Picture a lysine on a helix, with aromatic rings from an antibody lying against its long side chain and acidic groups meeting its charged tip. That lysine was the most distinctive residue of our site, on a SHOCT domain-containing protein from Sphingobacteriaceae.

Here is the target sequence: MDRILFPRSNFDDLRNCPIDKLEEDISRTSIRLKLQGNLATDHDRERYKQELDKLSVFKYISQLRKGKLSYEDFNQKVELTS

And here is the starting antibody Fv: VH: QVQLVQSGAEVKKPGSSVKVSCKASGGNFRRLDISWVRQAPGQGLEWMGWILPGYGYPNYAQKFQGRVIITADESSNTAYMELNSLKSEDTAVYYCAKEYQEYFDGIVFLFVYAFDIWGQGTMVTVSS VL: DIVLTQTPLSLPVSLGDQASISCRSSQSLLISEDNTELHWYLQKPGQSPKLLIYKVSNRLSGVPDRFSGSGSGTDFTLKISRVEAEDLGVYFCSQGLYGNYITFGAGTKLELK

Backbone model:
Amino acid sequence: MDRILFPRSNFDDLRNCPIDKLEEDISRTSIRLKLQGNLATDHDRERYKQELDKLSVFKYISQLRKGKLSYEDFNQKVELTS
Amino acid sequence: QVQLVQSGAEVKKPGSSVKVSCKASGGNFRRLDISWVRQAPGQGLEWMGWILPGYGYPNYAQKFQGRVIITADESSNTAYMELNSLKSEDTAVYYCAKEYQEYFDGIVFLFVYAFDIWGQGTMVTVSS
Amino acid sequence: DIVLTQTPLSLPVSLGDQASISCRSSQSLLISEDNTELHWYLQKPGQSPKLLIYKVSNRLSGVPDRFSGSGSGTDFTLKISRVEAEDLGVYFCSQGLYGNYITFGAGTKLELK
């Protein structure tokens, strides 16, 4: 499985924001994914995959901040881009 | 801690409708994903649709689109499934079930499309 | 619709045996790492289904560690290391790829020889 590409600037913001803001972002993204309707086209399914990947990265950042995930393990899952 | 209690068994004639209730206790009803799943005698499980009560918009399996109405009443913590134009092949046990919320860091519940709490089931028999 | 094919449909065992149940999906369930919506249930006679394992390999709280799940893509397996009497019943796999196409396998009946 390829690493998830994620912008470094967004990573830096989420790493340093109040934790309850990150947790709200996780909750909102989870709800948005749940409420998506019929995913009929390849474009719709690709957008769904991108949101799912974003949710995964938010969760990994939360785990990283709480010491539940090492930076080494994070880097095996996520590639930070410029 | 979430419990789901369903209304009692029903006997219906073809062409009629049935409305099954599912009362939830425990948890935050607005954030419970309530699905309806049926099981015909000696058969497997068939997903019918879900509702997230706080958002009010159900999602239906294509097979049941146009025949099923799933609703939720926050004031009574009760979800409902109404199935119209009943046929003998609709004879089944109808379950409501709660989507598993994967616990993430104490505050955030993430949805998983699996059902960890089930109602006791409601037998609906459709016969002439 | 995504079809889940379980094998075997009936699995006779003696208590203490290892049991292995297969679930094959008609299309890949891989959408992203850690997000494979493949789940396992046990239904005992006269009871509602009970979730055992979610997302391939995660045991629900209270499920004994003799249950394990594995697989990826299209091929998934539930194993019971030492069957006990309370493990008898019908096992179902289910999938929720994209969240709006939930389907179940036909079931595997775990029963005594």
């Amino acid at each position: 499985m390829d690493r998830i590409l994620f912008p470094r600037s967004n990573f830096d913001d989420l790493r340093n924001c109040p934790i309850d803001k990150l947790e709200e972002d996780i909750s909102r993204t989870s709800i948005r994914l749940k409420l998506q309707g019929n995913l009929a086209t390849d474009h719709d399914r690709e957008r769904y995959k991108q949101e799912l990947d974003k949710l995964s990265v938010f969760k990994y950042i939360s785990q990283l901040r709480k010491g539940k995930l090492s930076y080494e393990d994070f880097n095996q899952k996520v590639e930070l881009t410029s | 801690q979430v419990q789901l209690v369903q209304s009692g068994a029903e006997v219906k004639k073809p062409g009629s409708s049935v409305k099954v209730s599912c009362k939830a206790s425990g948890g935050n009803f607005r954030r419970l994903d309530i699905s309806w799943v049926r099981q015909a005698p000696g058969q497997g499980l068939e997903w019918m649709g879900w509702i997230l009560p706080g958002y009010g918009y159900p999602n239906y399996a294509q097979k049941f689109q146009g025949r099923v109405i799933i609703t939720a009443d926050e004031s009574s913590n009760t979800a409902y499934m109404e199935l119209n134009s009943l046929k003998s092949e609709d004879t089944a046990v109808y379950y409501c079930a709660k989507e598993y919320q994967e616990y993430f860091d104490g505050i955030v519940f993430l949805f998983v499309y699996a059902f960890d709490i089930w109602g006791q089931g409601t037998m609906v028999t459709v016969s002439s | 619709d995504i079809v889940l094919t379980q094998t075997p449909l009936s699995l006779p065992v003696s208590l203490g045996d290892q049991a292995s149940i297969s679930c094959r999906s008609s299309q890949s369930l891989l959408i992203s790492e850690d997000n494979t919506e493949l789940h396992w249930y046990l239904q005992k006679p006269g009871q509602s289904p009970k979730l055992l394992i979610y997302k391939v390999s995660n045991r629900l709280s209270g499920v004994p560690d003799r249950f394990s799940g594995s697989g990826s893509g299209t091929d998934f397996t539930l194993k019971i290391s030492r069957v006990e009497a309370e493990d008898l019943g019908v096992y179902f796999c289910s999938q929720g790829l994209y969240g709006n196409y939930i389907t179940f396998g036909a079931g595997t009946k775990l029963e005594l020889k």

I'll call the antibody's heavy chain HC and its light chain LC, numbering each sequentially rather than by an antibody scheme. Residues without a chain label belong to the target. Every structure here was modelled, and every effect on binding was computed rather than measured.

Our lysine was K34. HC W50, F111 and Y113 lay against it, while HC D33 and E99 paired with its charge. The heavy chain's CDR-H3 loop also reached I26, K59 and K66, and the light chain covered Y48, K49 and L52 and extended to K77. A script chose the mutations, making each trial on the best design so far.

We began with HC F104T, in CDR-H3, and predicted binding was essentially unchanged. The phenylalanine had touched I26, K59, S62 and Q63, whereas threonine kept only K59. Apparently the large ring contributed less than its reach suggested. The starting design stayed in place.

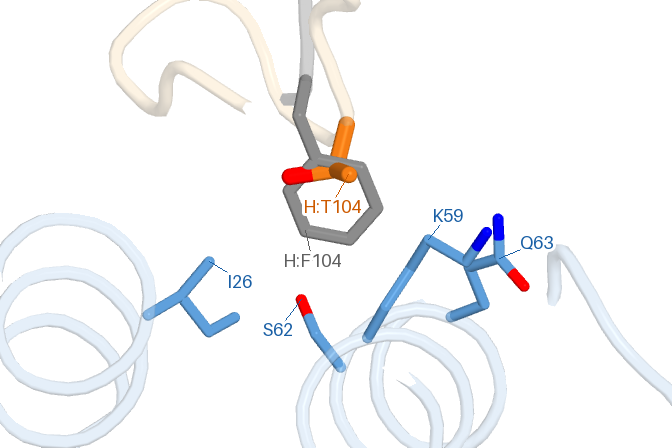
HC F104T beside I26, K59, S62 and Q63, with the old side chain gray, the new one orange and target residues blue. These views use one predicted model apiece and draw its polar contacts as dashes; only those that persist from model to model count as bonds in the text.

Trial 2 combined LC L30D and I31L in CDR-L1, and predicted binding improved. Position 30 gave up its steady contact with M1, while L31 rested against Y48, K49 and L52, just as isoleucine had. Next door, LC S32 gained a hydrogen bond to S56. The loop may have settled more favorably, though neither mutation can be credited alone. Both were carried forward.

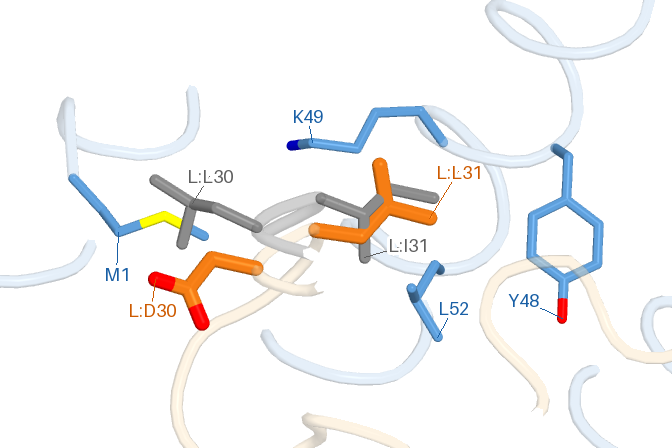
LC L30D and I31L with M1, Y48, K49 and L52.

With HC D33W, in CDR-H1, predicted binding stayed about level. Tryptophan surrendered the salt bridge to K34 but lay against both K34 and L35, so added nonpolar contact perhaps offset the lost charge pair. The aspartate was retained.

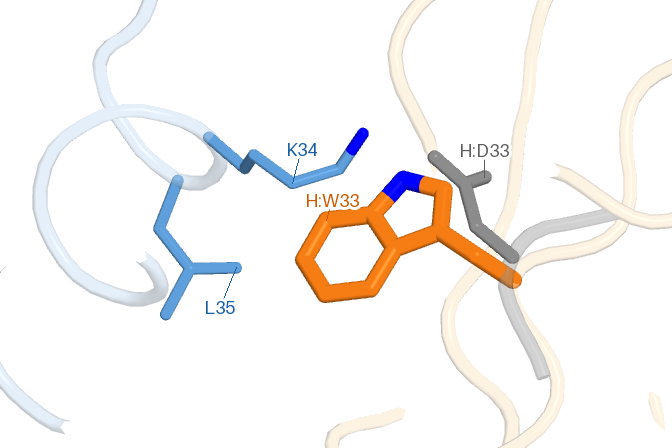
HC D33W next to K34 and L35.

Trial 4 paired HC Y100G with the reversal LC L31I, and it reduced predicted binding. Neither residue at HC 100 touched the target steadily, and LC 31 kept its partners, but HC V108 lost S27. Glycine may have loosened CDR-H3, or leucine may have fitted CDR-L1 better. The contacts didn't settle it, and both mutations were dropped.

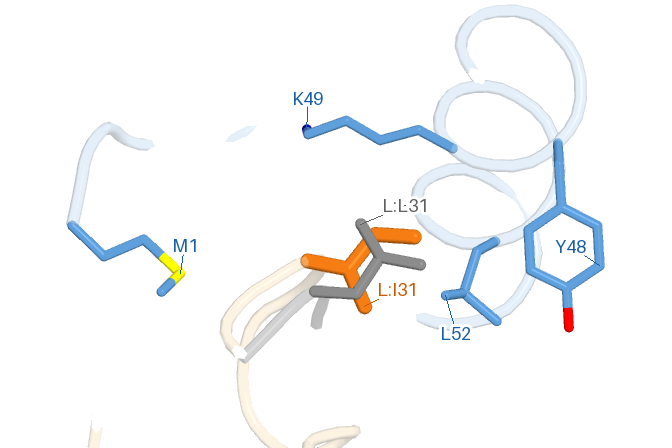
LC L31I with M1, Y48, K49 and L52.

Next came HC D33R with HC Y55S, and predicted binding was sharply reduced. Arginine replaced the salt bridge to K34 with a hydrogen bond to its backbone. In CDR-H2, serine lost the tyrosine's contacts with I31 and L35, and HC W50 and Y113 also came away from K34. Since tryptophan had been tolerated at HC 33, the missing salt bridge seems an insufficient explanation. A positive charge beside the lysine, the lost ring, or both could have been responsible.

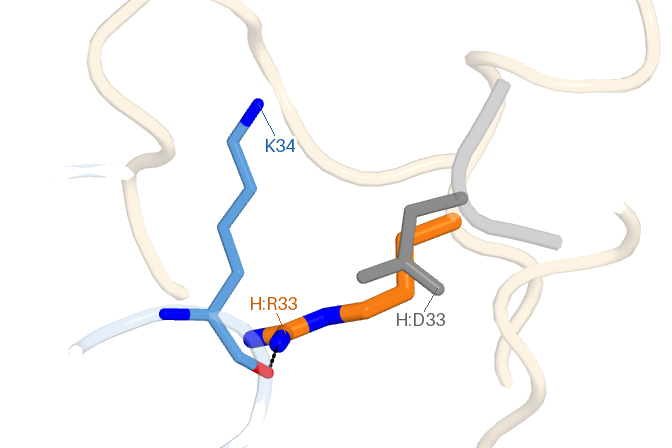
HC D33R beside K34.

Trial 6 introduced LC N35K and Y98K, with a large reduction in predicted binding. The tyrosine, in CDR-L3, had nestled against L39, R45 and Y48, while the asparagine had only grazed L52. The variant could not be placed reliably on the target. Added lysines plausibly suited this already basic surface poorly, and neither was kept.

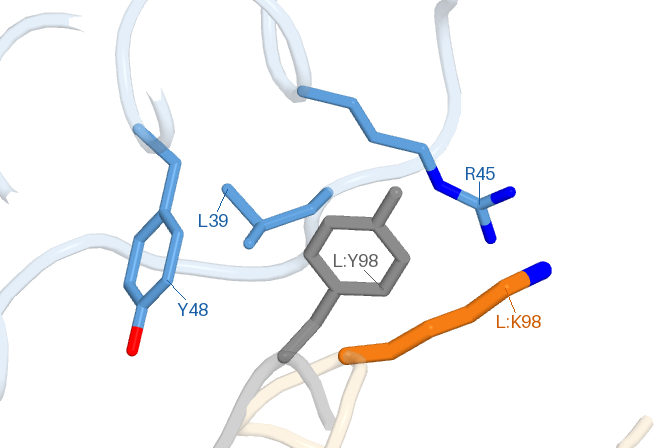
LC Y98K, laid onto the earlier design's pose, with L39, R45 and Y48.

HC I107V made no real difference to predicted binding. This CDR-H3 isoleucine had leaned on E23, and the shorter valine merely brushed it, suggesting that the contact mattered little. Isoleucine stayed.

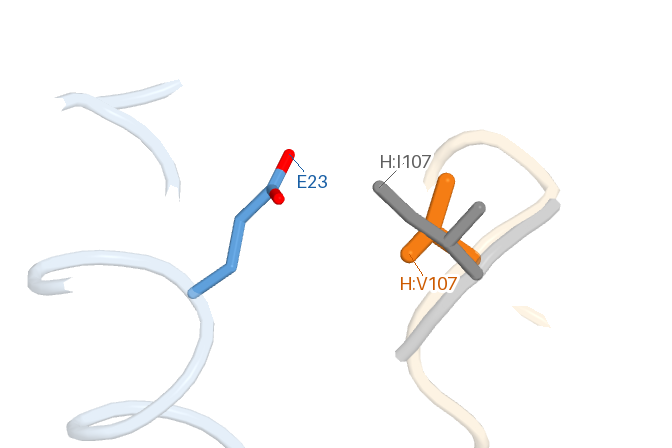
HC I107V near E23.

In trial 8, LC E33I improved predicted binding. The glutamate had formed a salt bridge with K77, and isoleucine instead made contact with M1, I4 and K77. Around it, LC S32 switched its hydrogen bond from S56 to D53, LC D34 gained one to Y60, and LC L31 lost L52 as LC N35 picked it up. Exposed salt bridges compete with water, so covering a nonpolar patch was probably the better bargain. This became the best design so far.

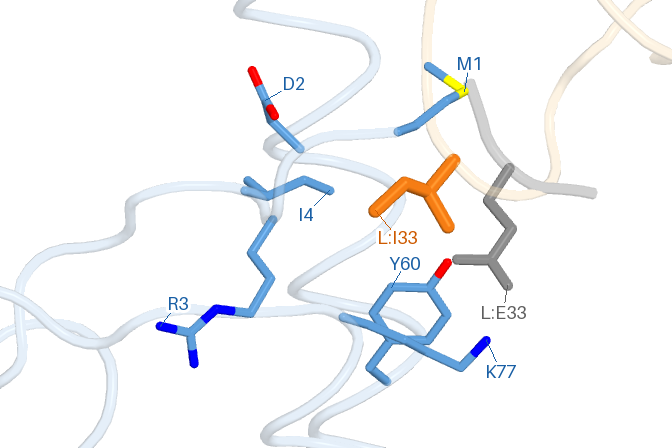
LC E33I among M1, I4, Y60 and K77.

HC E102I together with LC I33N reduced predicted binding severely. The CDR-H3 glutamate had only skimmed K59, while the isoleucine had covered M1, I4 and K77. No dependable binding arrangement emerged. A polar glutamate had once been workable at LC 33, so I wouldn't blame the asparagine's polarity alone, particularly with an acid also removed near K59.

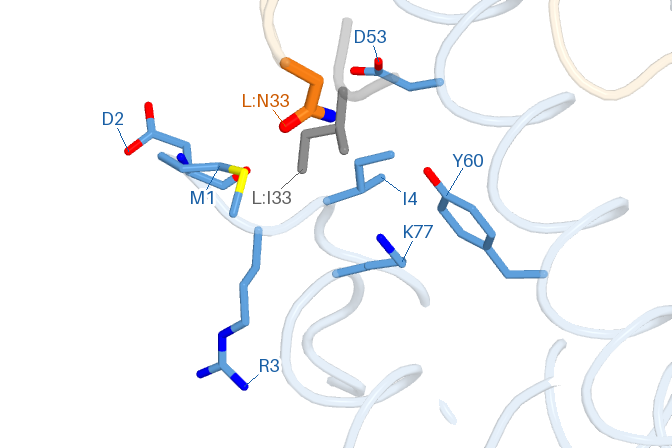
LC I33N with M1, I4, Y60 and K77.

Trial 10 made HC L52M and LC S32R, and predicted binding was much reduced. HC 52, in CDR-H2, touched the target only lightly either way. Serine had rested on L52 and hydrogen-bonded to D53, while arginine formed a salt bridge with D53. That sounds attractive, but LC D30 lost M1, and LC I33 lost both M1 and K77. The bulky arginine may have displaced its neighbors, though the methionine's part is unknown. Both were discarded.

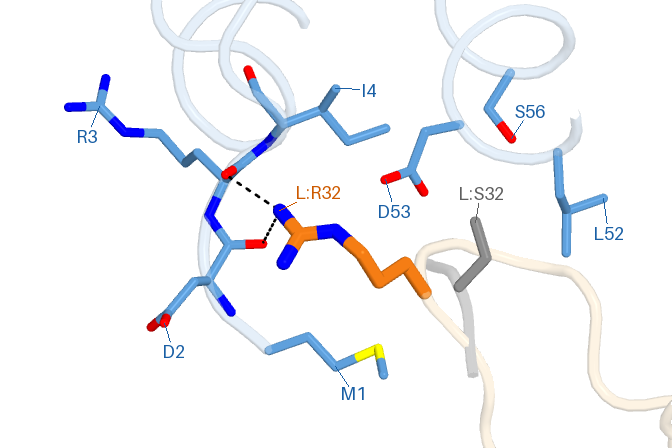
LC S32R with M1, I4, L52, D53 and S56.

LC D34G, on its own, brought a steep reduction in predicted binding. The aspartate had hydrogen-bonded to Y60 and paired with K77, and with glycine the model found no convincing pose. Glycine removes that carboxylate and frees the backbone, so D34 likely served as an anchor for CDR-L1. It remained.

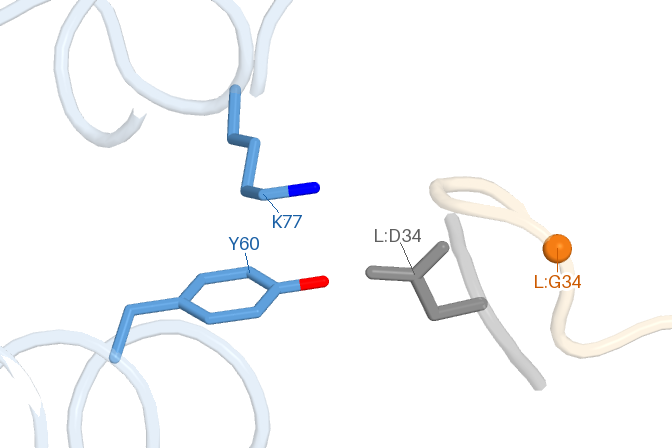
LC D34G beside Y60 and K77.

Trial 12 put HC I107F and L110Y into CDR-H3, leaving predicted binding much as it was. Position 107 traded a faint touch on E23 for one on S27, and position 110 kept K59 while exchanging L55 for I26. Other contacts appeared, including a backbone hydrogen bond from HC F111 to S30, while HC F111 lost I31. The rings seemed to fit without net benefit and were not adopted.

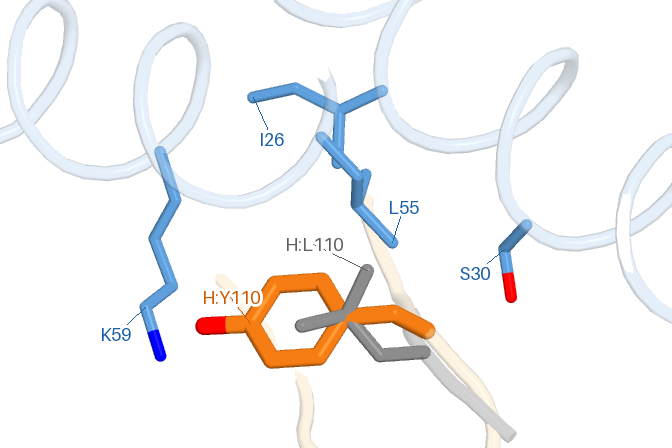
HC L110Y with I26, S30, L55 and K59.

Predicted binding improved when HC Y57I was combined with HC F104V. In CDR-H2, the tyrosine had lacked a steady partner, but isoleucine reached L35, a natural match of aliphatic side chains. Valine at HC 104 kept only K59, as threonine had. That earlier neutral result hints that the gain came from HC I57, but neither mutation was tested alone. Both went forward.

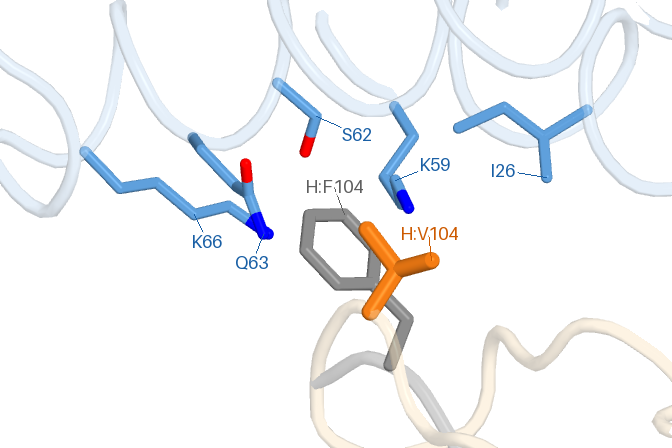
HC F104V with I26, K59, S62, Q63 and K66.

Trial 14, LC G96K in CDR-L3, reduced predicted binding. Where glycine had made no lasting contact, lysine hydrogen-bonded to Y48. But LC Y98 lost Y48, and LC N100 shifted its hydrogen bond from the backbone of G37 to that of Q36. The new side chain apparently disturbed a better arrangement, so glycine stayed.

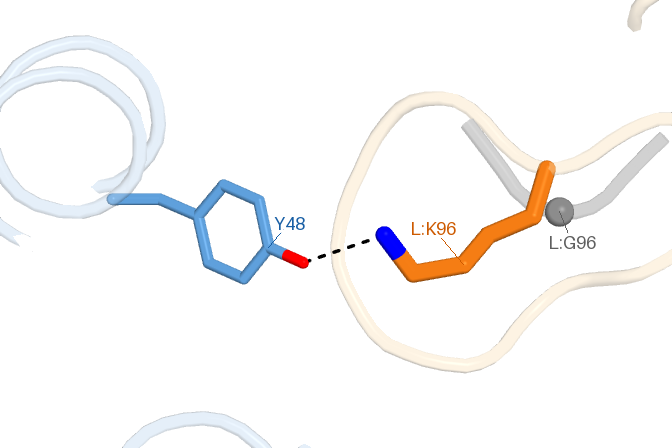
LC G96K next to Y48.

For HC I57K with LC Y98F, predicted binding was reduced. Phenylalanine preserved the contacts with L39, R45 and Y48, whereas lysine lost L35. That points toward the lysine, although a cost from removing the tyrosine's hydroxyl can't be excluded. Neither was retained.

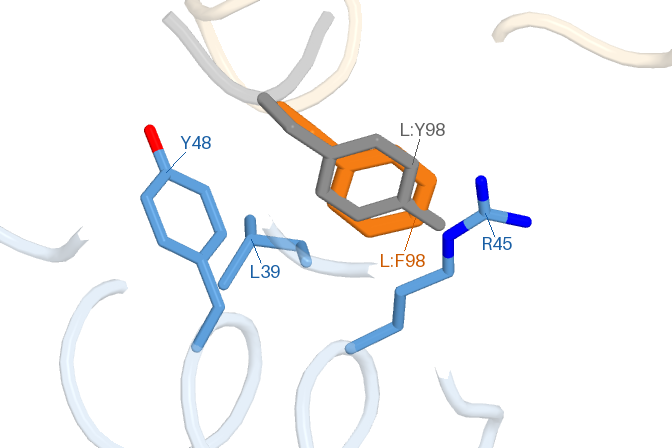
LC Y98F against L39, R45 and Y48.

HC G106D left predicted binding effectively unchanged. Neither residue at this CDR-H3 position engaged the target steadily, so the added charge presumably had nothing to pair with. The mutation was set aside.

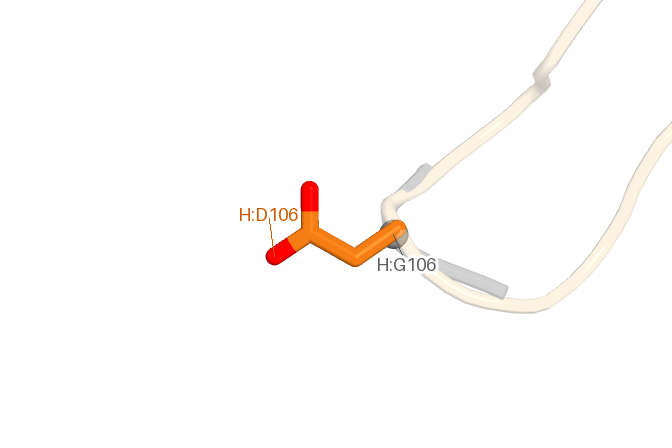
HC G106D, with no target residue close enough to be drawn.

Trial 17 joined HC D105N with LC N100I, and predicted binding was greatly reduced. The CDR-H3 aspartate had formed a salt bridge with K66, despite sitting near the like-charged E23, and the asparagine had hydrogen-bonded to the backbone of G37. The variant had no trustworthy pose. Asparagine lacks the charge and isoleucine the polar side chain, so either loss could have mattered.

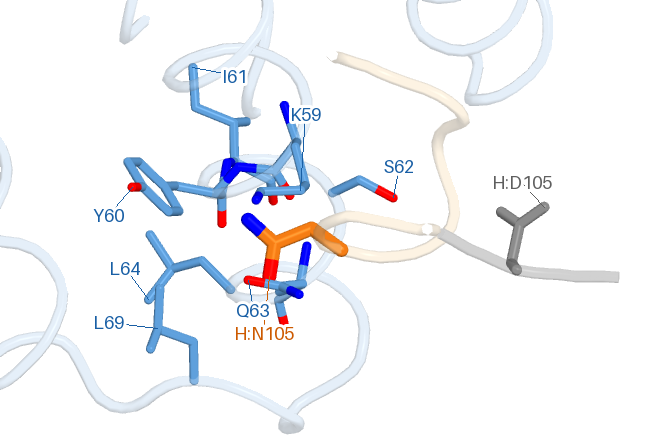
HC D105N, laid onto the earlier design's pose, near K59, Y60, S62 and Q63.

The overall best therefore came from trial 13, carrying HC Y57I and F104V with LC L30D, I31L and E33I. Its predicted binding was greatly improved over the start, and its interface was modelled with confidence.

Here is its sequence: VH: QVQLVQSGAEVKKPGSSVKVSCKASGGNFRRLDISWVRQAPGQGLEWMGWILPGYGIPNYAQKFQGRVIITADESSNTAYMELNSLKSEDTAVYYCAKEYQEYVDGIVFLFVYAFDIWGQGTMVTVSS VL: DIVLTQTPLSLPVSLGDQASISCRSSQSLDLSIDNTELHWYLQKPGQSPKLLIYKVSNRLSGVPDRFSGSGSGTDFTLKISRVEAEDLGVYFCSQGLYGNYITFGAGTKLELK

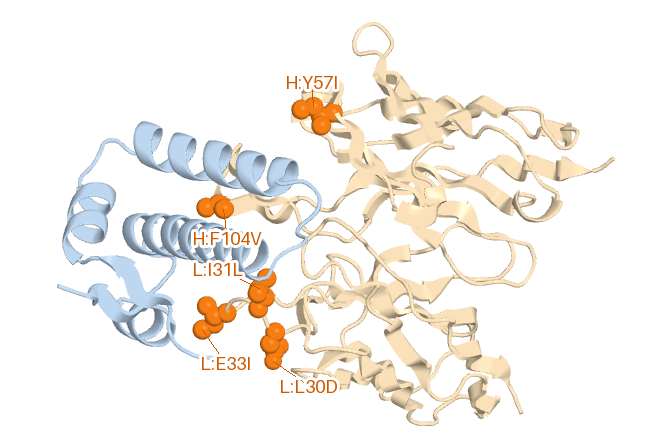
The final complex, with the target pale blue, the binder pale orange and side chains that differ from the start as orange spheres.

So what did this target want? The predictions favored aromatic and acidic residues around K34, with HC W50, F111, Y113 and E99 in place and either aspartate or tryptophan at HC 33. They favored aliphatic side chains at LC 33, against I4 and K77, and probably at HC 57, against L35. The best design also held leucine at LC 31 and an aromatic ring at LC 98, both against Y48.

Among polar contacts, the clearest case was for aspartate at LC 34, facing Y60 and K77. HC D105 and LC N100 looked worth preserving too, though they were only changed together. Extra bulk at HC 104, 107 and 110 brought no evident advantage.

The predictions argued against crowding LC 32 or LC 96, and against adding positive charge to face this lysine-rich site. Every variant that introduced lysine or arginine had reduced predicted binding, although most carried another mutation as well, and a new hydrogen bond or salt bridge was not enough to rescue them.